The target is a GAF domain-containing protein from Mycoplasmatota.

Target sequence: MKYKTLLASAKNLIDNEKYTISLLSNVSAFIFESIDTLNWAGFYLHKDSLLILGPFQGKVACNIIEPKKGVCGTALDLKKTMVIPDVHQHDNHIACDANSQSEVVIPIMINDFVYGVLDIDSPITNRFDEDLVKFLEELVTYIEKVIPNLI

Starting binder sequence: RRRGRGRGSPRDRELEREARRYVERAARYLDPEDQRLLRMSFDHNQKPEDMRELLEILGDEYQSPEFRRNAARIIETLERM

Folding the sequences together gives this model.
Amino acid sequence: MKYKTLLASAKNLIDNEKYTISLLSNVSAFIFESIDTLNWAGFYLHKDSLLILGPFQGKVACNIIEPKKGVCGTALDLKKTMVIPDVHQHDNHIACDANSQSEVVIPIMINDFVYGVLDIDSPITNRFDEDLVKFLEELVTYIEKVIPNLI
Amino acid sequence: RRRGRGRGSPRDRELEREARRYVERAARYLDPEDQRLLRMSFDHNQKPEDMRELLEILGDEYQSPEFRRNAARIIETLERM
Repeated sequence: MKYKTLLASAKNLIDNEKYTISLLSNVSAFIFESIDTLNWAGFYLHKDSLLILGPFQGKVACNIIEPKKGVCGTALDLKKTMVIPDVHQHDNHIACDANSQSEVVIPIMINDFVYGVLDIDSPITNRFDEDLVKFLEELVTYIEKVIPNLI
Repeated sequence: RRRGRGRGSPRDRELEREARRYVERAARYLDPEDQRLLRMSFDHNQKPEDMRELLEILGDEYQSPEFRRNAARIIETLERM
């Protein structure tokens, strides 16, 4: 399995980061390059009860996502991972990119506070199987550990 | 007591070139994606403690004595910096 190698490589990259914006930028690039069949990978940051576009890879995206709106807003509200196998079968999907067919959103938790979300889209349905989601959640857990020590 | 790396010294640049040669030798035993991951990790972070975890996982995955020999040389060389 390659997810152990991917996680070790991601941790290696993250351990040399000093600034949060650089960490999020390089993690977005790492995911986008390392996981095939994605059309977007990046972060939204929680500020003033909104999700504000942060570092990402992919096409132009929504600037701001309101609470409870779309998959990202739902993940913020429920404080849990949202895995959407088919965005066209999901009632509360915001189509920032018409090519997206499946999506995963993982909240980044610092204590009980949502710092932001990792948001990843794929142009095919069912892209985010159980093993990939577990890898991404492990990656977010590592990010959660590191961010409080960064600038 | 010595900790950390001297950038730019002739000795440290020679050791870095030596470690990169072992990285390239080790990479020959990996599939292309793992070659990319190994090279990216070395280029971005040359701390021996951080490199050791990745190299051990790759050693376990491939079960290649040749890879493991070169991986040990990478670590030994980085520890001399």

Every structure and outcome here reflects a computed view of the interface, and none comes from a laboratory measurement.

## Candidate 1: E33I and S41P

Two replacements in the binder's third helix, E33I and S41P, are predicted to diminish binding sharply. Originally, binder E33 only grazes target K2, L6 and S34, while S41 rests against target N12. The candidate has no reliably placed complex. Proline may disrupt the helix, but its effect cannot be separated from that of isoleucine. The starting design remains the current lead.

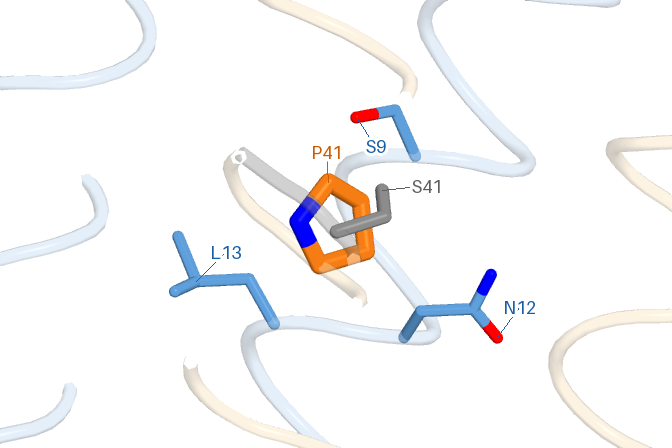
S41P beside target S9, N12 and L13, with the old side chain in gray, the new one in orange and target residues in blue. These views use one predicted model apiece and draw its polar contacts as dashes; some don't hold up in repeat predictions, and the text doesn't count them.

## Candidate 2: S41L and L58K

With S41L and L58K, predicted binding is much weaker, and again the binder finds no dependable position. Leucine may crowd the spot where the small serine meets target N12. In the fourth helix, lysine puts a charge where L58 lay against target T5. Either change could be responsible.

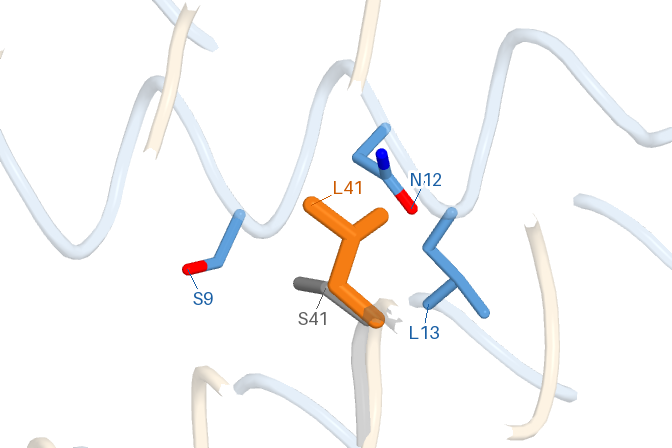
S41L, overlaid on the earlier design's pose, with target S9, N12 and L13.

## Candidate 3: D50L

The single replacement D50L, in the fourth helix, is predicted to be very harmful. Binder D50 sits near target D15, so removing its negative charge might be expected to relieve repulsion. Yet the candidate yields no trustworthy pose, and the old contacts do not explain why.

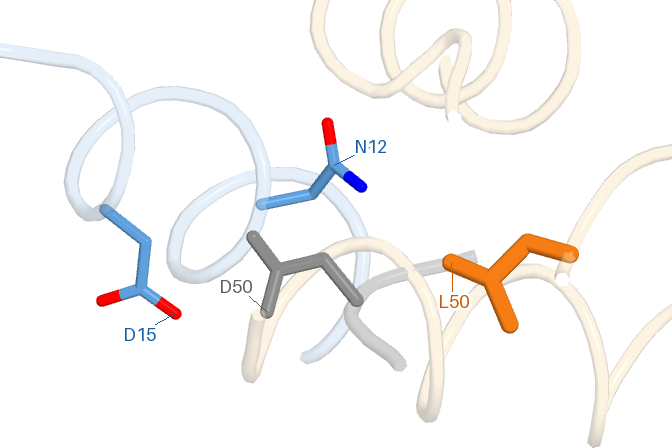
D50L, superimposed on the earlier design's pose, near target N12 and D15.

## Candidate 4: M40H

M40H, in the third helix, is predicted to bind worse. Methionine lies against target F30, whereas histidine meets target L13 instead. New contacts elsewhere, including a salt bridge from binder D34 to target K2, do not compensate. A flexible, nonpolar side chain probably suits the aromatic ring of F30 better than a shorter, more polar one.

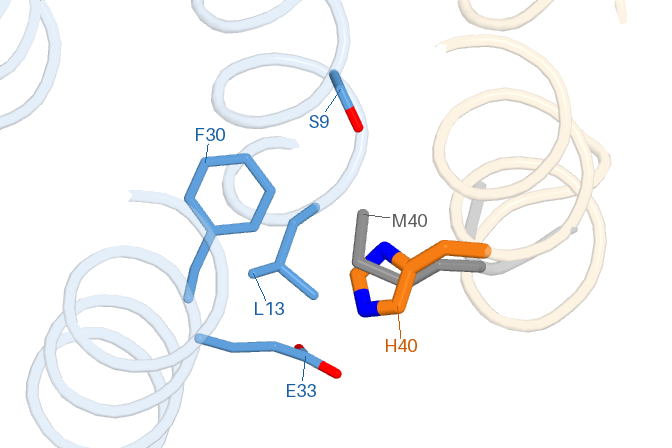
M40H among target S9, L13, F30 and E33.

## Candidate 5: G4D and Q63R

Together, G4D in the first helix and Q63R in a loop are predicted to boost binding. Neither position keeps steady contact with the target, before or after. Elsewhere, binder D34 gains a salt bridge to target K2, E61 also touches K2, and M40 reaches target S9. The benefit seems indirect and cannot be assigned to either replacement. This candidate becomes the current lead.

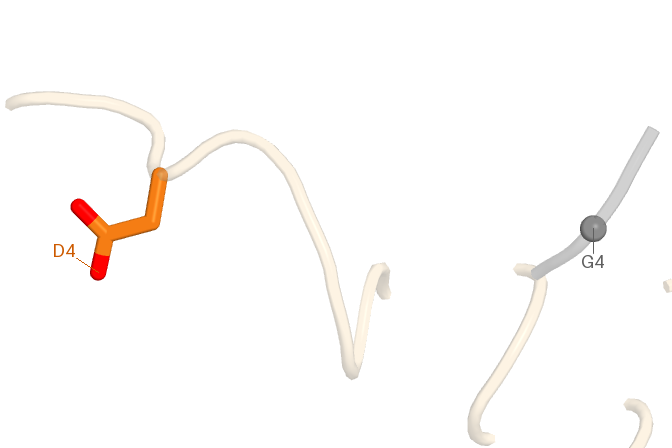
G4D, with the old binder laid onto the new pose and no target residue near enough to draw.

## Candidate 6: T77I

T77I, in the fifth helix, is predicted to be beneficial. Neither side chain has a lasting contact with the target. At the interface, binder N45 shifts its hydrogen bond from the backbone of target N12 to that residue's side chain. Isoleucine favors helices more than threonine does and may steady the fold, though that is an inference. T77I joins the current lead.

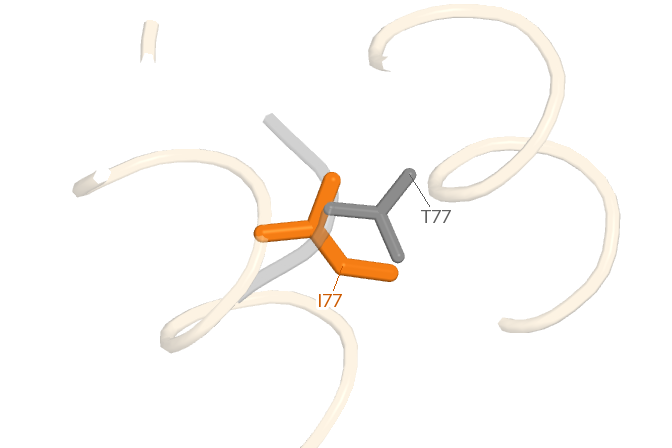
T77I, with no target residue close enough to appear.

## Candidate 7: P10G and D50L

Combining P10G with D50L is predicted to be neutral. Position 10, in the second helix, stays clear of the target. Leucine 50 removes the like-charge pairing with target D15, nestles against target K11 and D15, and hydrogen-bonds through its backbone to target N12. However, binder D31 loses a salt bridge to target K2, and H44 loses its backbone hydrogen bond to target N16. Gains and losses may cancel, and neither replacement is kept.

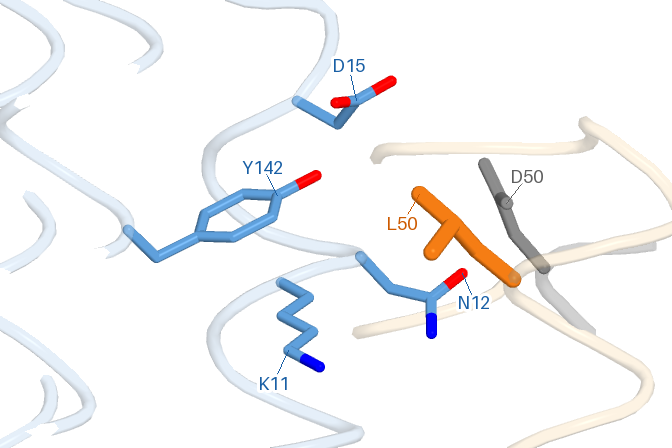
D50L beside target K11, N12, D15 and Y142.

## Candidate 8: R1A and E33Y

The candidate carrying R1A and E33Y is predicted to bind far worse. The binder's first residue has no stable target contact in either form. At binder position 33, a glutamate that only brushes target L6 and S34 gives way to a tyrosine that presses on M1, L6 and S34 and hydrogen-bonds to the S34 backbone. Binder N45 returns to bonding with the backbone of target N12. The added contacts do not account for the decline, and neither replacement is tested alone.

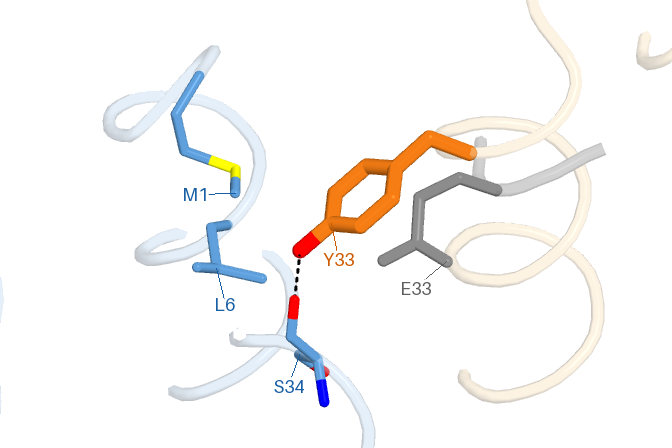
E33Y with target M1, L6 and S34.

## Candidate 9: E33D and L37I

Predicted binding is much weaker with E33D and L37I. The shorter aspartate loses the glutamate's faint contacts. Binder L37, in the third helix, fits against target L6, S9 and F30, but isoleucine meets T5 and L6 instead. Binder M40 also leaves target S9, and S41 no longer rests on N12. Branching close to the backbone may keep isoleucine from reaching F30, although E33D could contribute to the loss.

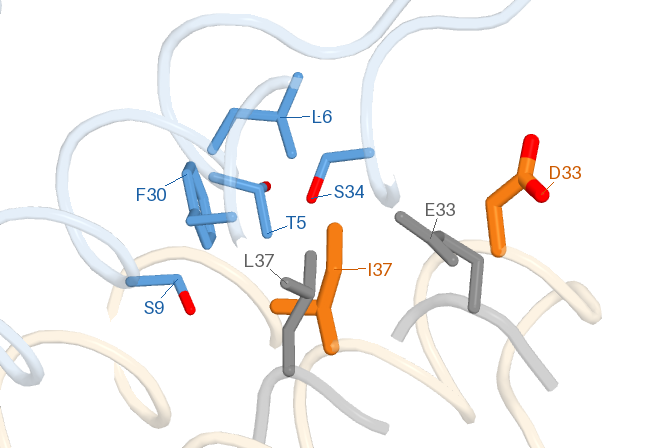
L37I and E33D with target T5, L6, S9, F30 and S34.

## Candidate 10: R36H and H44M

R36H and H44M, both in the third helix, are predicted to be strongly deleterious. Binder R36 forms a salt bridge with target E33 and a hydrogen bond with target S34. Histidine, shorter and mostly uncharged, still touches and hydrogen-bonds to E33 but loses both of those links. M44 preserves H44's contact with target L13 and backbone bond to N16. Losing arginine is thus the likelier cause, though it is not isolated.

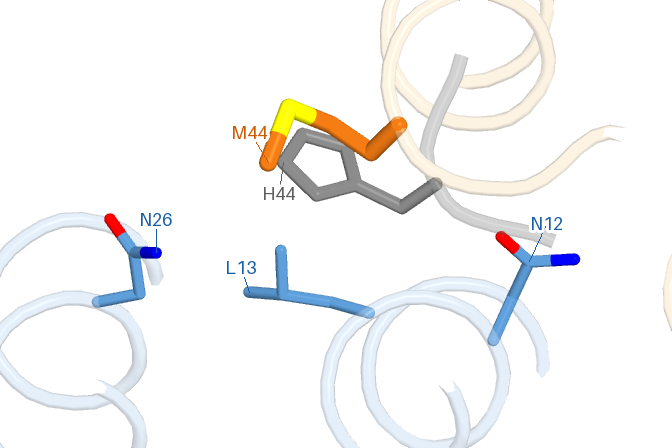
H44M near target N12, L13 and N26.

## Candidate 11: D60E

D60E, in the fourth helix, is predicted to be harmless but no improvement. It lengthens the side chain while keeping its charge, and neither residue engages the target consistently. The current lead stays as it is.

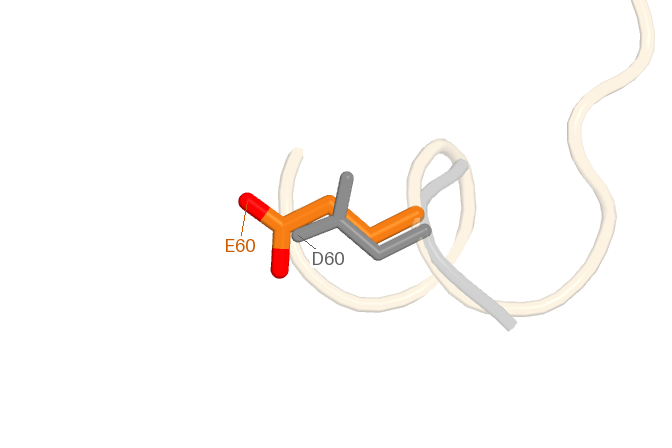
D60E, with no target residue within drawing range.

## Candidate 12: R36Y and L54Q

With R36Y and L54Q, the binder is predicted to bind much worse. Tyrosine gives up all of arginine's contacts with target E33 and S34. In the fourth helix, glutamine keeps L54's contact with target A8 and adds hydrogen bonds to target S9 and N12. Binder D31 and D34 also lose their salt bridges to target K2. The new hydrogen bonds appear a poor exchange for the charge pairs and a nonpolar side chain at A8.

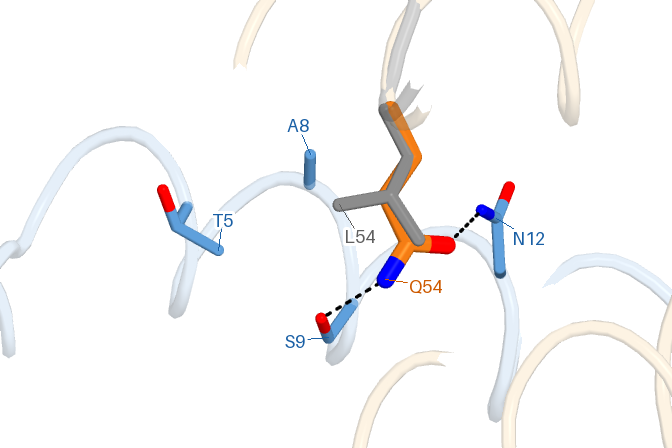
L54Q among target T5, A8, S9 and N12.

## Candidate 13: D50L and D60E

Paired, D50L and D60E are predicted to bind better. L50 again trades the like-charge pairing for contact with target K11 and D15 and a backbone hydrogen bond to N12. Now the backbone of binder M51 also bonds to N12, and the salt bridge from binder D31 to target K2 survives. E60 still has no steady target contact.

D60E alone is predicted to be neutral, and D50L in the starting design very harmful, so leucine's value seems to depend on the surrounding sequence. Both replacements enter the current lead.

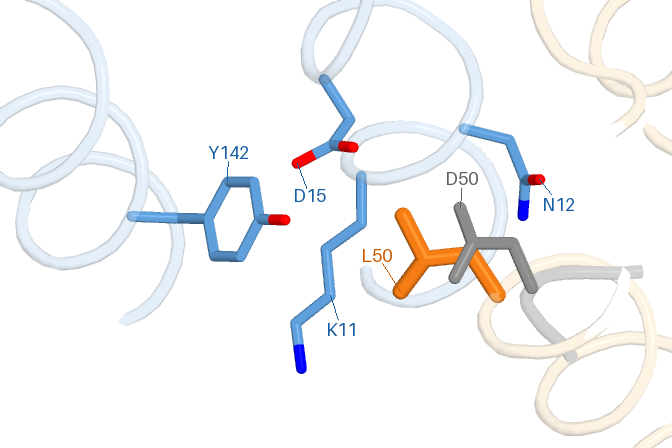
D50L with target K11, N12, D15 and Y142.

## Candidate 14: L50W

L50W is predicted to diminish binding greatly. Tryptophan keeps leucine's contacts with target K11 and D15, reaches N12 and Y142, and hydrogen-bonds to D15. But the backbone bonds from binder positions 50 and 51 to N12 disappear, N45 rearranges its hydrogen bonds, and M40 leaves target L13. The large ring probably displaces its neighbors from a better fit.

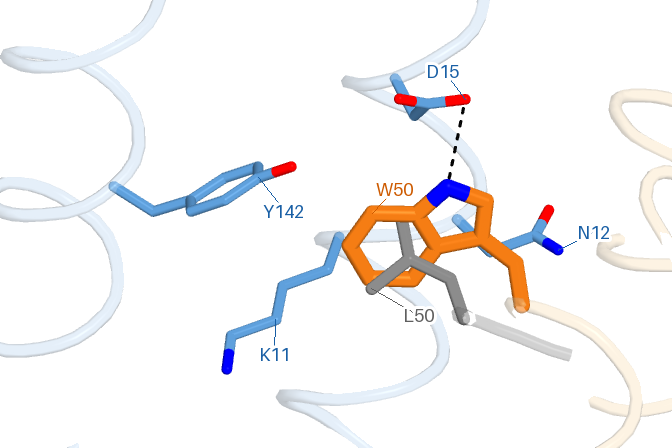
L50W beside target K11, N12, D15 and Y142.

## Candidate 15: K47R

Predicted binding is weaker with K47R, in the loop between the third and fourth helices. Lysine only skims target D15 and N16, while arginine forms a salt bridge with D15. Binder Q46 gains contact with N16, but N45 no longer lies against target N12. An exposed salt bridge may be worth less than the loop's original fit.

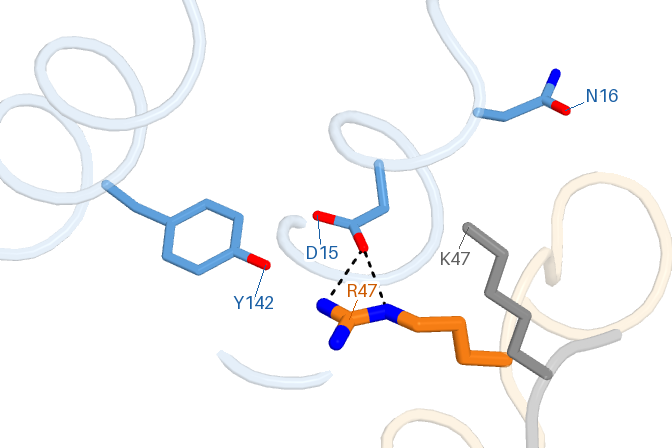
K47R near target D15, N16 and Y142.

## Candidate 16: L50Y

L50Y is predicted to be highly deleterious. Like leucine, tyrosine touches target K11 and D15, and it adds hydrogen bonds to D15 and Y142. As with tryptophan, the backbone bonds from binder positions 50 and 51 to target N12 vanish, and M40 parts from target L13. An aromatic ring again seems to disturb the surrounding fit.

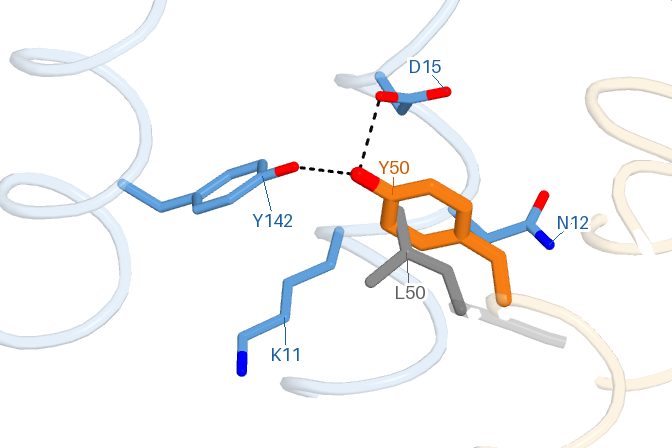
L50Y with target K11, N12, D15 and Y142.

## Candidate 17: L50V and Y62D

The replacements L50V and Y62D are predicted to bind far worse than the current lead. Valine touches target N12 but no longer K11 or D15, and the same backbone bonds and M40–L13 contact are lost. In the fourth helix, aspartate fails to keep Y62's hydrogen bond to target K2, despite its complementary charge. Both new side chains may be too short, but their effects cannot be separated.

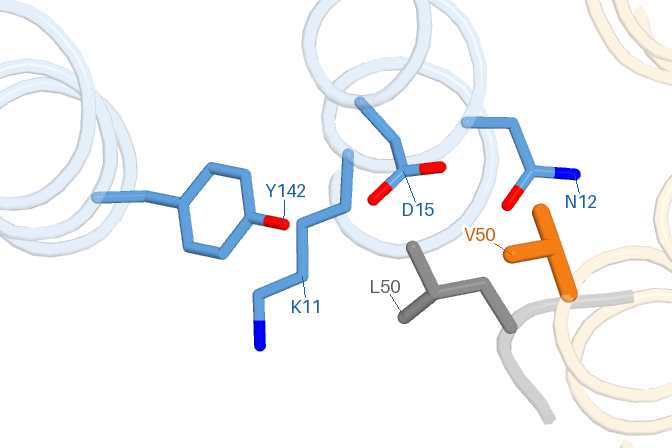
L50V near target K11, N12, D15 and Y142.

## Candidate 18: D34T and L54R

D34T with L54R is predicted to be severely harmful, leaving no reliable pose. Threonine removes the charge that pairs binder D34 with target K2. Arginine puts a long, charged side chain where L54 meets the small, nonpolar target A8, not far from target K11. Either change could unsettle the interface.

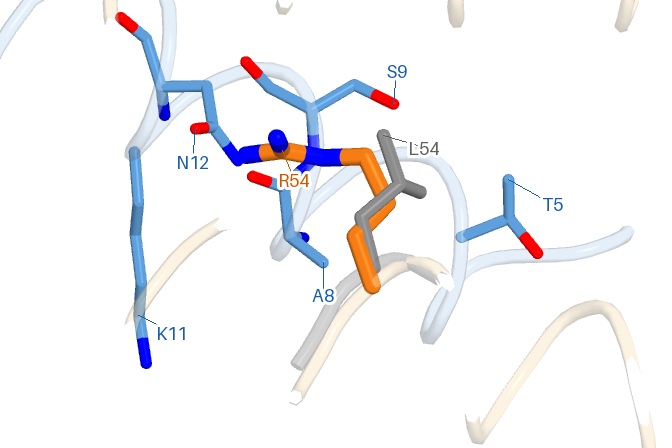
L54R, laid onto the earlier design's pose, among target T5, A8, S9, K11 and N12.

## Candidate 19: S41A and K47T

S41A and K47T together are predicted to diminish binding. Alanine retains serine's contact with target N12, and threonine still brushes target D15, though no longer N16. Losing the serine hydroxyl or the lysine charge may matter, but such small contact changes do not settle the cause. The current lead is unchanged.

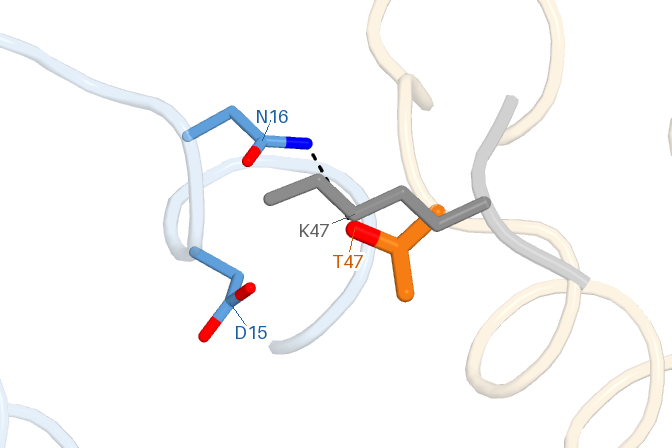
K47T beside target D15 and N16.

## What this target wants from a binder

The best design is candidate 13, which carries G4D, D50L, D60E, Q63R and T77I and is predicted to bind far better than the start.

Its sequence: RRRDRGRGSPRDRELEREARRYVERAARYLDPEDQRLLRMSFDHNQKPELMRELLEILGEEYRSPEFRRNAARIIEILERM

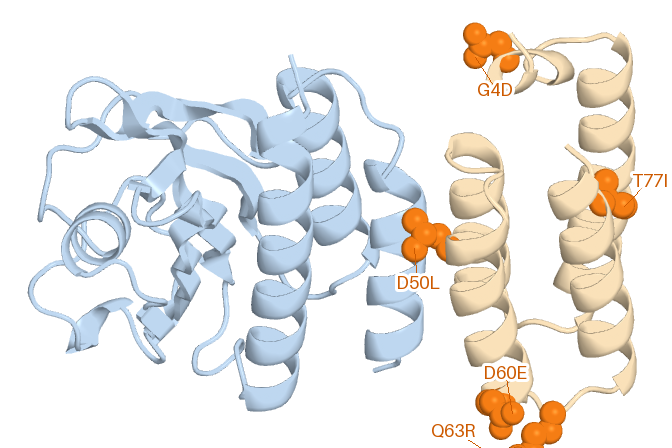
The whole final complex, with the target in pale blue, the binder in pale orange and side chains that differ from the start as orange spheres.

The predictions favor a nonpolar core on the binder's third helix, with leucine at 37 against target L6, S9 and F30, and methionine at 40 against S9, L13 and F30. Binder H44 also covers L13. On the fourth helix, L54 meets target A8 and I57 meets K4 and T5.

Around this core, the predictions favor complementary polar groups. Binder R36 pairs with target E33 and bonds to S34, D31, D34 and Y62 hold target K2, and E53 pairs with target K11. Target N12 is enclosed by the small binder S41, by N45 and by the backbone at 50 and 51. Leucine is the preferred side chain at 50, provided the rest of the sequence supports it, and lysine fares best at 47.

The predictions argue against aromatic rings at binder position 50 and histidine at 40. Less certainly, since these changes come in pairs, they disfavor proline or bulk at 41, isoleucine at 37, polar side chains at 54, and replacing E33, D34, R36 or Y62. Changes away from the interface can improve predicted binding, while extra contacts often fail to do so when they displace existing ones.